The target is ClpS, an ATP-dependent Clp protease adaptor protein from Synechocystis: MATEVLNKPSNSTIRKHAPRYRVLLHNDDFNSMEHVVQTLIQTVAGMTQPQAVDIMMEAHVNGMSLVITCELEHAEFYCETLRSHGLSSTIEPDE

The starting binder is a nanobody: QVKLQESGGGLVQPGESLTLSCAVSVRISSLAFMGWYRQAPGKQREMVASITSSGKLLYLDSVKGRFTVSRDNTKNTVKLQMNSLKPEDTAIYYCNALQIEDDTGNEYWGQGTQVTVSS

A model of the two together, with the target as the first chain:
């Protein structure tokens, strides 16, 4: 594939990585707060308990929370894994 | 194991303020979050305000700007400052906490304190 480098970046056209996707957690009334927190910690590499609690509470209060932004294959893996543990999760393009 | 006791409820006029307190039997720093729920007659219990261990604050939209949740590790209490009270704020207010230790999580509730805002 030929890489196009016609000019220097003008602040608006810099492309550094593969397209990014947001992994979202949606509120549900079925799962315990502990289950949500532990599932996030076990699923997402580097997730700490304080981070997982914040994500869980944001979804609880506001209906939805951002879990992580990453490339498509990882986003699909995270989403599928969260759903396999009974959580409500979707992915969407990061803009 | 975690014991929560609310106080500070009462009867007030619209526009007045109240401060609720929740005494906690364990160090507040050991809790994943603490917060306040309320339940009006015939309605479902709803989260009003919470603070997580990282310090993240979450509020019900209808109380934003009027209510403030805070914690005081020295006094081992969580407070809810309620300003500009309205009749729609009338409810039983419950203190709530989540403790997570070694993969075991428990949610705890206080017995509740009545807040009545006369119309």
């Amino acid at each position: 594939m030929a890489t196009e480098v016609l000019n220097k970046p003008s602040n608006s056209t810099i492309r550094k990585h593969a397209p990014r996707y947001r992994v979202l957690l949606h509120n549900d009334d079925f799962n315990s707060m502990e289950h949500v927190v532990q599932t996030l910690i076990q699923t997402v590499a580097g997730m700490t308990q304080p981070q997982a609690v914040d994500i869980m509470m944001e979804a609880h209060v506001n209906g939805m929370s951002l879990v992580i932004t990453c490339e498509l294959e990882h986003a699909e893996f995270y989403c599928e894994t969260l759903r396999s543990h009974g959580l409500s999760s979707t992915i969407e393009p990061d803009e | 194991q975690v014991k929560l006791q609310e106080s500070g409820g009462g009867l007030v006029q619209p526009g007045e303020s109240l401060t609720l307190s929740c005494a906690v039997s364990v160090r507040i720093s050991s809790l994943a979050f603490m917060g306040w729920y309320r339940q009006a007659p015939g309605k479902q219990r709803e989260m009003v305000a919470s603070i997580t261990s990282s310090g993240k604050l979450l509020y019900l939209d209808s109380v934003k700007g009027r209510f403030t949740v805070s914690r005081d590790n020295t006094k081992n209490t969580v407070k809810l400052q309620m300003n500009s009270l309205k009749p729609e704020d009338t409810a039983i207010y419950y203190c709530n906490a989540l403790q997570i230790e070694d993969d075991t999580g428990n949610e705890y509730w206080g017995q509740g304190t009545q807040v009545t805002v006369s119309s």

The site is a helical surface where nonpolar target M33, V53, M57 and V61 lie among acidic target E34, D54 and E58. The nanobody meets it with its three CDR loops and part of its framework. Numbering is sequential along each chain, and residues belong to the binder unless marked as the target's. All structures and outcomes here are computed rather than measured, so real binding may differ.

Does A32S+S53I+E101T+T104S reduce predicted binding? A32 in CDR1 rests on target V53, and S53 in CDR2 grazes target P50. In CDR3, E101 has no steady partner and T104 brushes target E34.

No, predicted binding increases, and these edits carry forward. S32 keeps its contact, I53 settles against target P50, S104 gains a backbone hydrogen bond to target E34, and L98 reaches target M33. Isoleucine plausibly suits the nonpolar proline ring, though no single edit can take the credit.

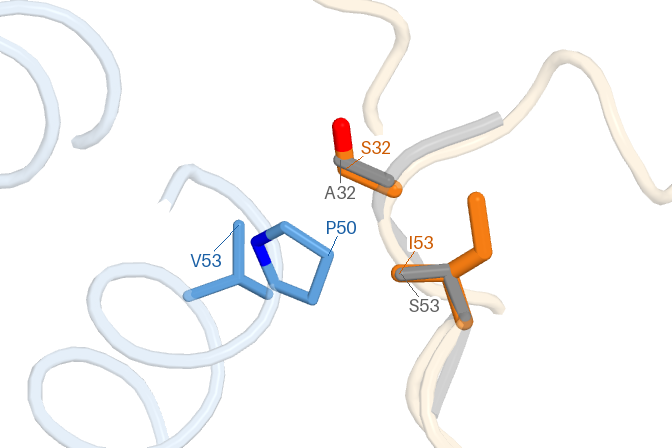
A32S and S53I beside target P50 and V53, with old side chains gray, new ones orange and target residues blue. These views use one predicted model apiece and draw its polar contacts as dashes; the description keeps to bonds found in a majority of the models.

Does L58I+L98N sacrifice modelled binding strength? L58 in CDR2 lies across target M57, E58 and V61, while L98 in CDR3 meets target M33.

No, modelled strength improves, making this the best design so far. I58 keeps the same partners, and N98 only skims target M33. Framework M47 gains target M57 and H60, and Y59 makes a backbone hydrogen bond to target N62, while S32, K56 and I100 lose some packing. The binder may be seating itself differently, through either edit or both.

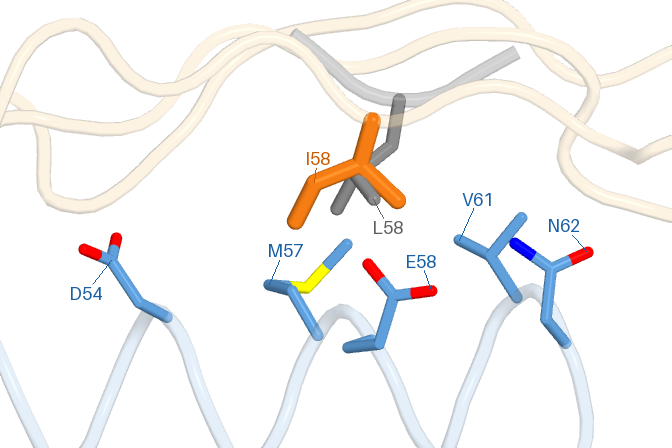
L58I among target D54, M57, E58, V61 and N62.

Is I53K+N106T a predicted improvement or regression over the best design so far? I53 covers target P50, while N106 in CDR3 has no lasting contact.

A large predicted regression. Neither new residue engages the target, and M47 loses target H60. A charged lysine is probably a poor cover for proline.

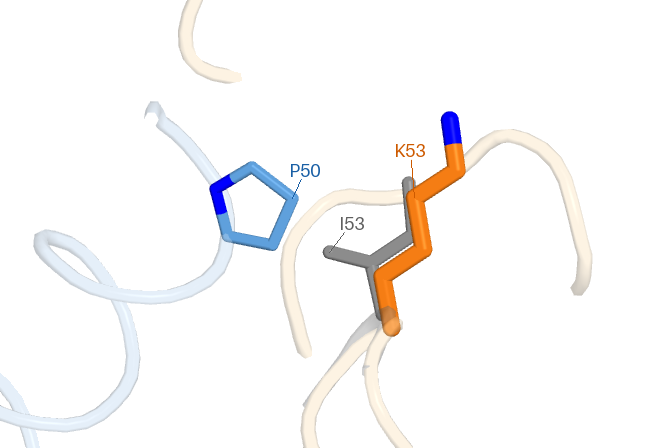
I53K beside target P50.

Does T101P+D102P+D103G+G105S improve expected affinity? In CDR3, T101 and D102 graze target E34 and Q38, while D103 and G105 make backbone hydrogen bonds to target E34.

No, expected affinity is steady, and the edits are not kept. Both prolines touch lightly, G103 retains its bond, and S105 only brushes target E34. This stretch may tolerate change because it relies mostly on backbone.

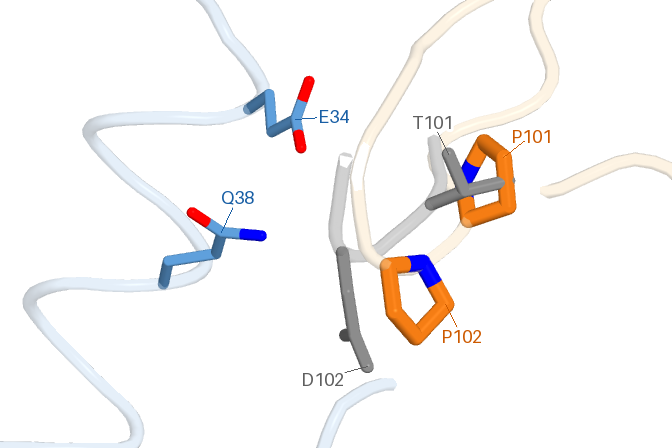
T101P and D102P near target E34 and Q38.

Any predicted binding penalty from F33P+D103P? F33 in CDR1 presses on target M33 and M57, and D103 has its backbone bond to target E34.

Yes, a heavy predicted penalty, with no reliable placement of the binder. Proline removes the aromatic ring at 33 and a backbone NH at both positions, any of which could matter.

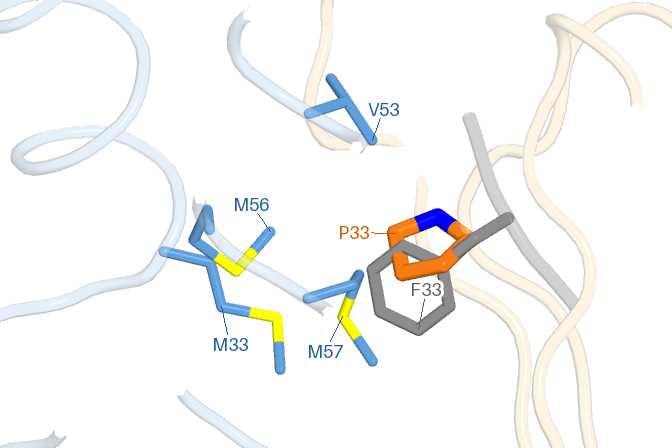
F33P with target M33, V53, M56 and M57.

Does T52Y+D102E undermine the modelled binding of the best design so far? T52 in CDR2 sits against target V53 and M57 and hydrogen-bonds to target D54. D102 skims target E34 and Q38.

Yes, modelled binding suffers badly, and the new contacts are uncertain. Tyrosine may be too large for the space threonine fills.

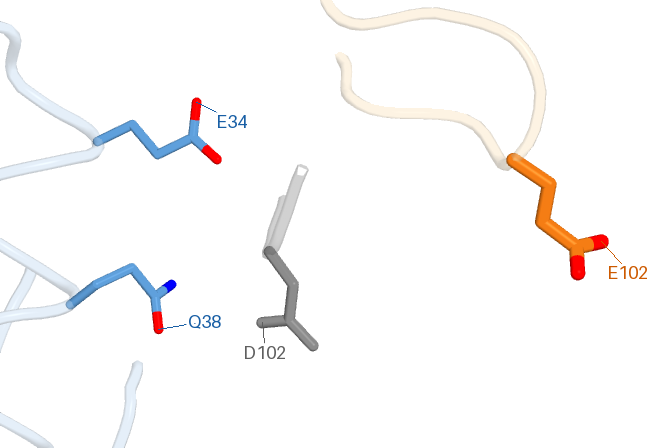
D102E near target E34 and Q38, overlaid on the earlier design's pose.

Does F33P+D103E reduce predicted binding? The edits replace the ring on target M33 and M57 and a residue whose backbone bonds to target E34.

Yes, predicted binding falls sharply. P33 still meets both methionines, but E103 loses the bond. Framework Y37 and M47 let go of target H60, and T52 leaves target M57, suggesting a disturbance well beyond the edited residues.

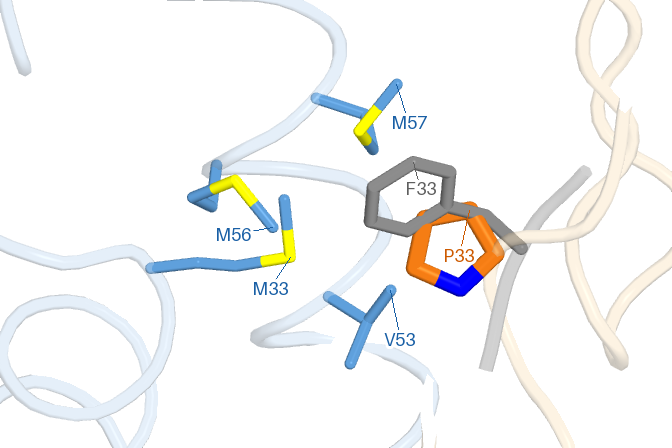
F33P beside target M33, V53, M56 and M57.

Does T52V+K56Y sacrifice expected binding strength? Both CDR2 residues touch target D54, T52 through a hydrogen bond, and T52 also meets target V53 and M57.

Yes, much of the expected strength goes, and no trustworthy pose emerges. Valine keeps threonine's shape without its hydroxyl, and tyrosine removes a positive charge, so both may suit the target aspartate less well.

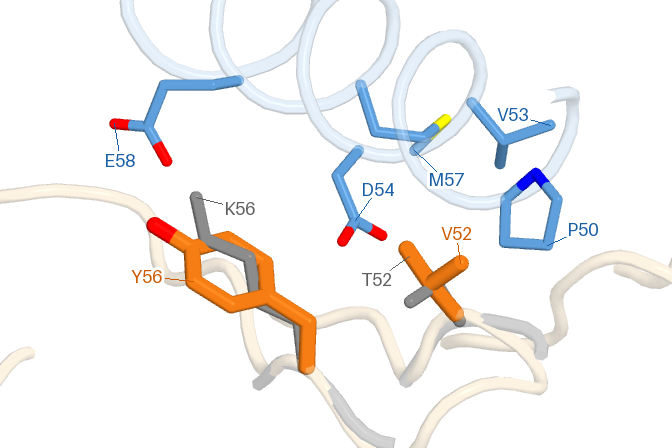
T52V and K56Y with target P50, V53, D54, M57 and E58.

In computed binding, is F33L+S50V an improvement or a regression? F33 spans target M33 and M57, while S50 in CDR2 just reaches target M57.

A large computed regression. L33 holds only target M57, and V50 adds nothing. Y37 and Y59 lose their hydrogen bonds, and T52 loses target M57. Leucine may be too small to bridge the methionines as phenylalanine does, although V50 could share the blame.

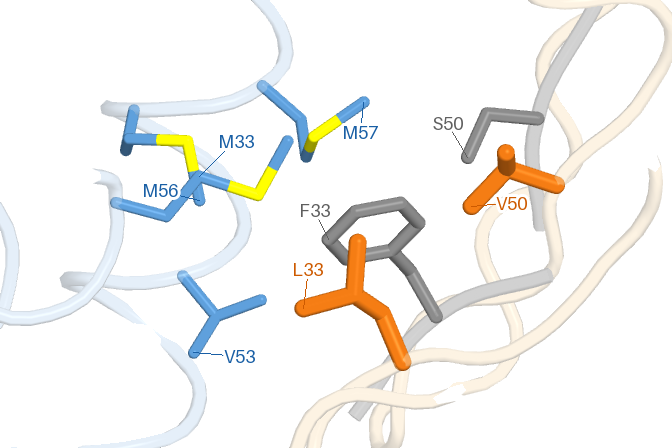
F33L and S50V with target M33, V53, M56 and M57.

Could S32R+F33W improve predicted affinity? S32 now only grazes target V53, and F33 rests on target M33 and M57.

No, predicted affinity holds level, and the mutant is set aside. R32 forms a salt bridge with target E34, hydrogen-bonds to target Q49 and leans on target V53. W33 adds target V53 and M56. However, I100 loses target E34, V37 and Q49, so gains and losses may cancel.

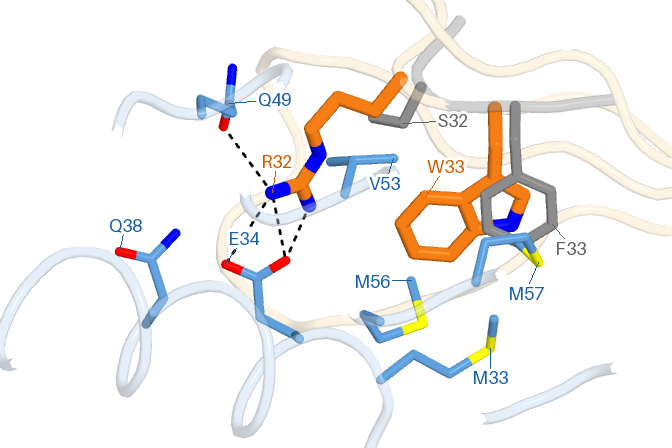
S32R and F33W among target M33, E34, Q49, V53, M56 and M57.

Any modelled binding penalty from T52A+T101L? T52 engages target V53, D54 and M57, whereas T101 lightly touches target E34 and Q38.

Yes, a severe modelled penalty. L101 nestles against target E34, V37, Q38 and Q49, but A52 scarcely reaches target D54, and I53 leaves target P50. Extra CDR3 packing apparently cannot replace the CDR2 contacts.

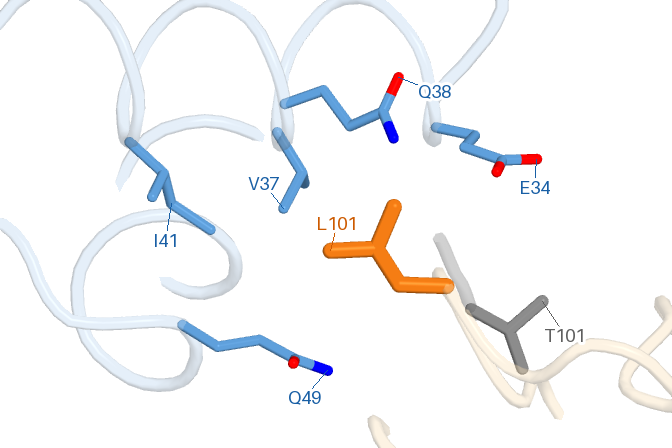
T101L with target E34, V37, Q38, I41 and Q49.

Does F33K+T52S+T101Y+D103E undermine predicted binding? F33 and T52 between them cover target M33, V53, D54 and M57. T101 skims target E34 and Q38, and the D103 backbone bonds to target E34.

Yes, predicted binding is far weaker, and the binder's position is uncertain. A charge beside the methionines is one plausible cause among these edits.

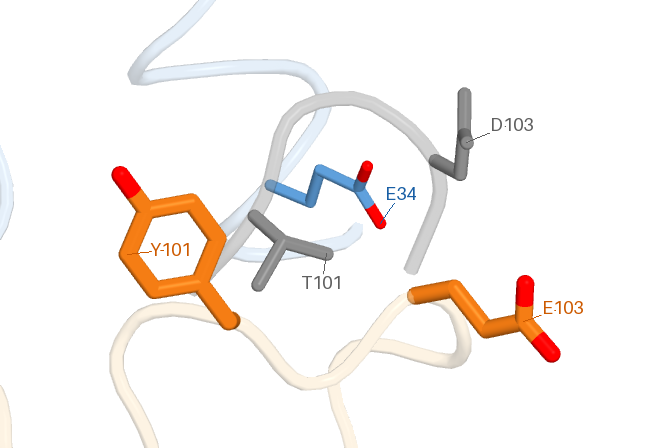
T101Y and D103E near target E34, overlaid on the earlier design's pose.

Does S32A+I58L+N98L+T101E reduce expected binding? I58 lies on target M57, E58 and V61. The others touch lightly: S32 at target V53, N98 at target M33, and T101 at target E34 and Q38.

Yes, expected binding drops. The restored A32, L58 and L98 pack as they once did, and E101 finds no partner. M47 loses target M57 and H60, and Y59 loses target N62. Those contacts arrived with L58I+L98N, which supports the idea that this pair seats the binder better.

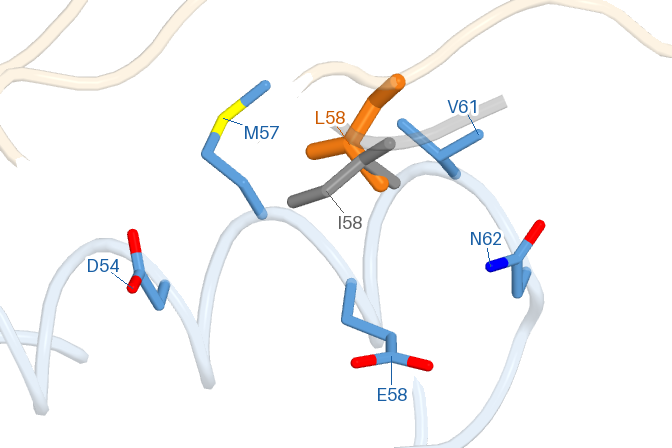
I58L among target D54, M57, E58, V61 and N62.

Does S32W+I100M sacrifice computed binding strength? S32 brushes target V53, while I100 in CDR3 rests on target E34 and V37 and makes a backbone hydrogen bond to target Q49.

Yes, computed strength falls steeply, with no dependable contacts to explain why. Tryptophan might crowd the site, or flexible methionine might fit less snugly.

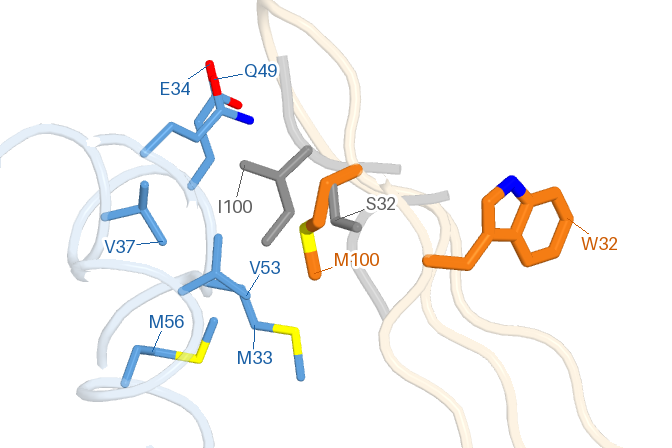
S32W and I100M with target M33, E34, V37, Q49, V53 and M56.

Is I53V+Y59N+I100Y+S104N an improvement or a regression in predicted binding? I53 meets target P50, and I100 meets target E34, V37 and Q49. Y59 and S104 make backbone bonds to target N62 and E34, respectively.

A major predicted regression. Y100 spreads over target M33, E34, V37 and V53 but loses the bond to target Q49, while V53, N59 and N104 of the binder disengage. Accommodating the larger ring may pull other contacts apart.

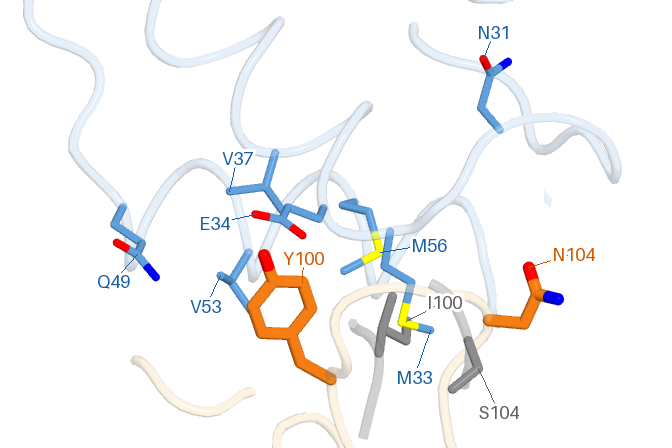
I100Y and S104N near target M33, E34, V37 and V53, with the old binder overlaid on the new pose.

Would S54A+T101N improve modelled affinity? S54 in CDR2 hydrogen-bonds to target D54, and T101 grazes target E34 and Q38.

No, modelled affinity drops greatly. A54 only brushes target P50 and D54, and N101 skims target Q38. The missing serine hydroxyl is the likelier cause, since T101 has little contact to lose.

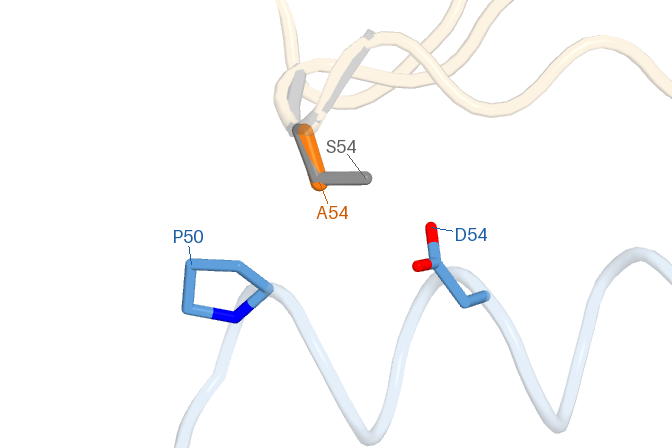
S54A beside target P50 and D54.

Any expected binding penalty from F33Y+I53T+K56N+I100L? F33 contacts target M33 and M57, I53 target P50, K56 target D54, and I100 target E34, V37 and Q49.

Yes, a large expected penalty, and the pose is unresolved. Hydroxyls at 33 and 53 may sit poorly on nonpolar surfaces, but the edits cannot be separated.

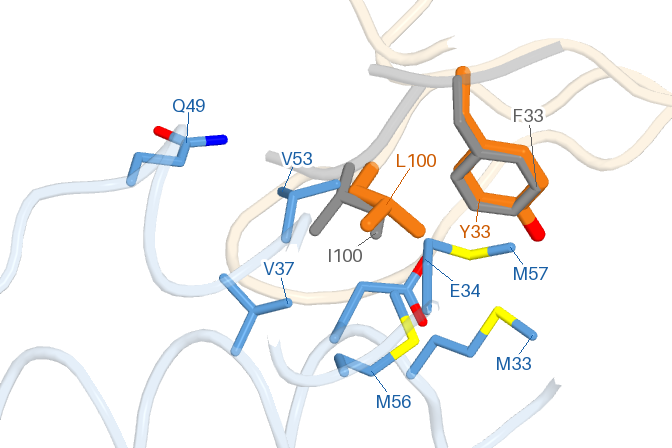
F33Y and I100L with target M33, E34, V37, Q49 and M57.

Does I53L+S54Y+Y59F+G105L undermine the computed binding of the best design so far? I53 covers target P50 and S54 bonds to target D54, while Y59 and G105 make backbone bonds to target N62 and E34, respectively.

Yes, computed binding is much weaker, without a convincing placement. Large side chains replacing serine and glycine could obstruct close polar contacts.

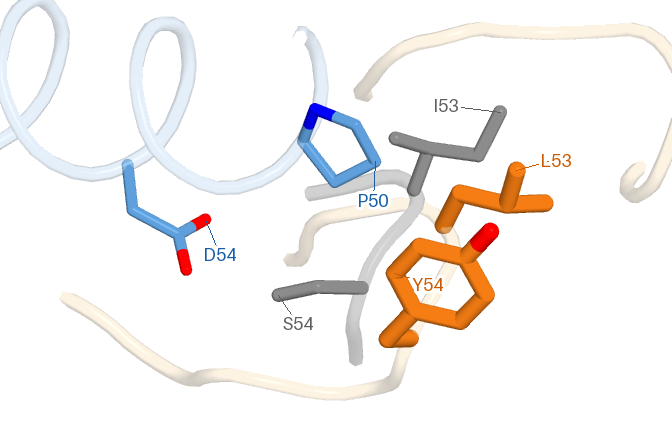
I53L and S54Y beside target P50 and D54.

Does F33Y+I53Y+K56E+Y59H reduce predicted binding? F33 lies on target M33 and M57, I53 on target P50 and K56 on target D54, and the Y59 backbone bonds to target N62.

Yes, predicted binding falls a long way, and no pose is reliable. Repulsion between E56 and target D54 is a possible contributor, as is crowding by the tyrosines.

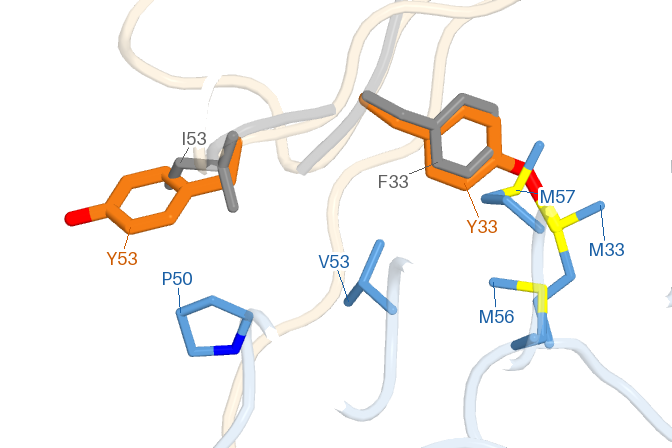
F33Y and I53Y with target M33, P50, V53, M56 and M57.

The best design overall carries A32S+S53I+L58I+L98N+E101T+T104S. It is predicted to bind far better than the start, with moderate confidence in its interface.

Its sequence is: QVKLQESGGGLVQPGESLTLSCAVSVRISSLSFMGWYRQAPGKQREMVASITISGKLIYLDSVKGRFTVSRDNTKNTVKLQMNSLKPEDTAIYYCNANQITDDSGNEYWGQGTQVTVSS

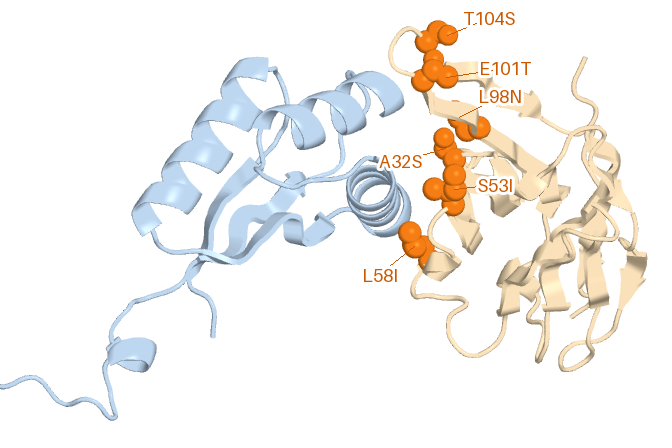
The whole final complex, with the target pale blue, the binder pale orange and side chains that differ from the start as orange spheres.

The predictions favor a CDR2 that combines small hydroxyl side chains with branched nonpolar ones. T52 and S54 hydrogen-bond to target D54, with K56 alongside, while I53 covers target P50 and I58 lies on target M57, E58 and V61. I58 paired with N98 goes with broader M47 packing and a Y59 backbone bond to target N62. Framework Y37 and D61 add hydrogen bonds to target H60 and N62, respectively.

At position 33, the predictions favor phenylalanine across target M33 and M57. Tryptophan keeps pace when accompanied by R32, but the mutants carrying tyrosine do not. In CDR3, they favor I100 against target V37 and backbone bonds from positions 103 to 105 to target E34, with some freedom in the side chains at 101 to 103.

The changes to avoid appear to be removing or enlarging the hydroxyl side chains at 52 and 54, placing charge on the nonpolar patches, and gaining CDR3 packing at the expense of CDR2. Because every mutant combines edits, each of these preferences remains an inference.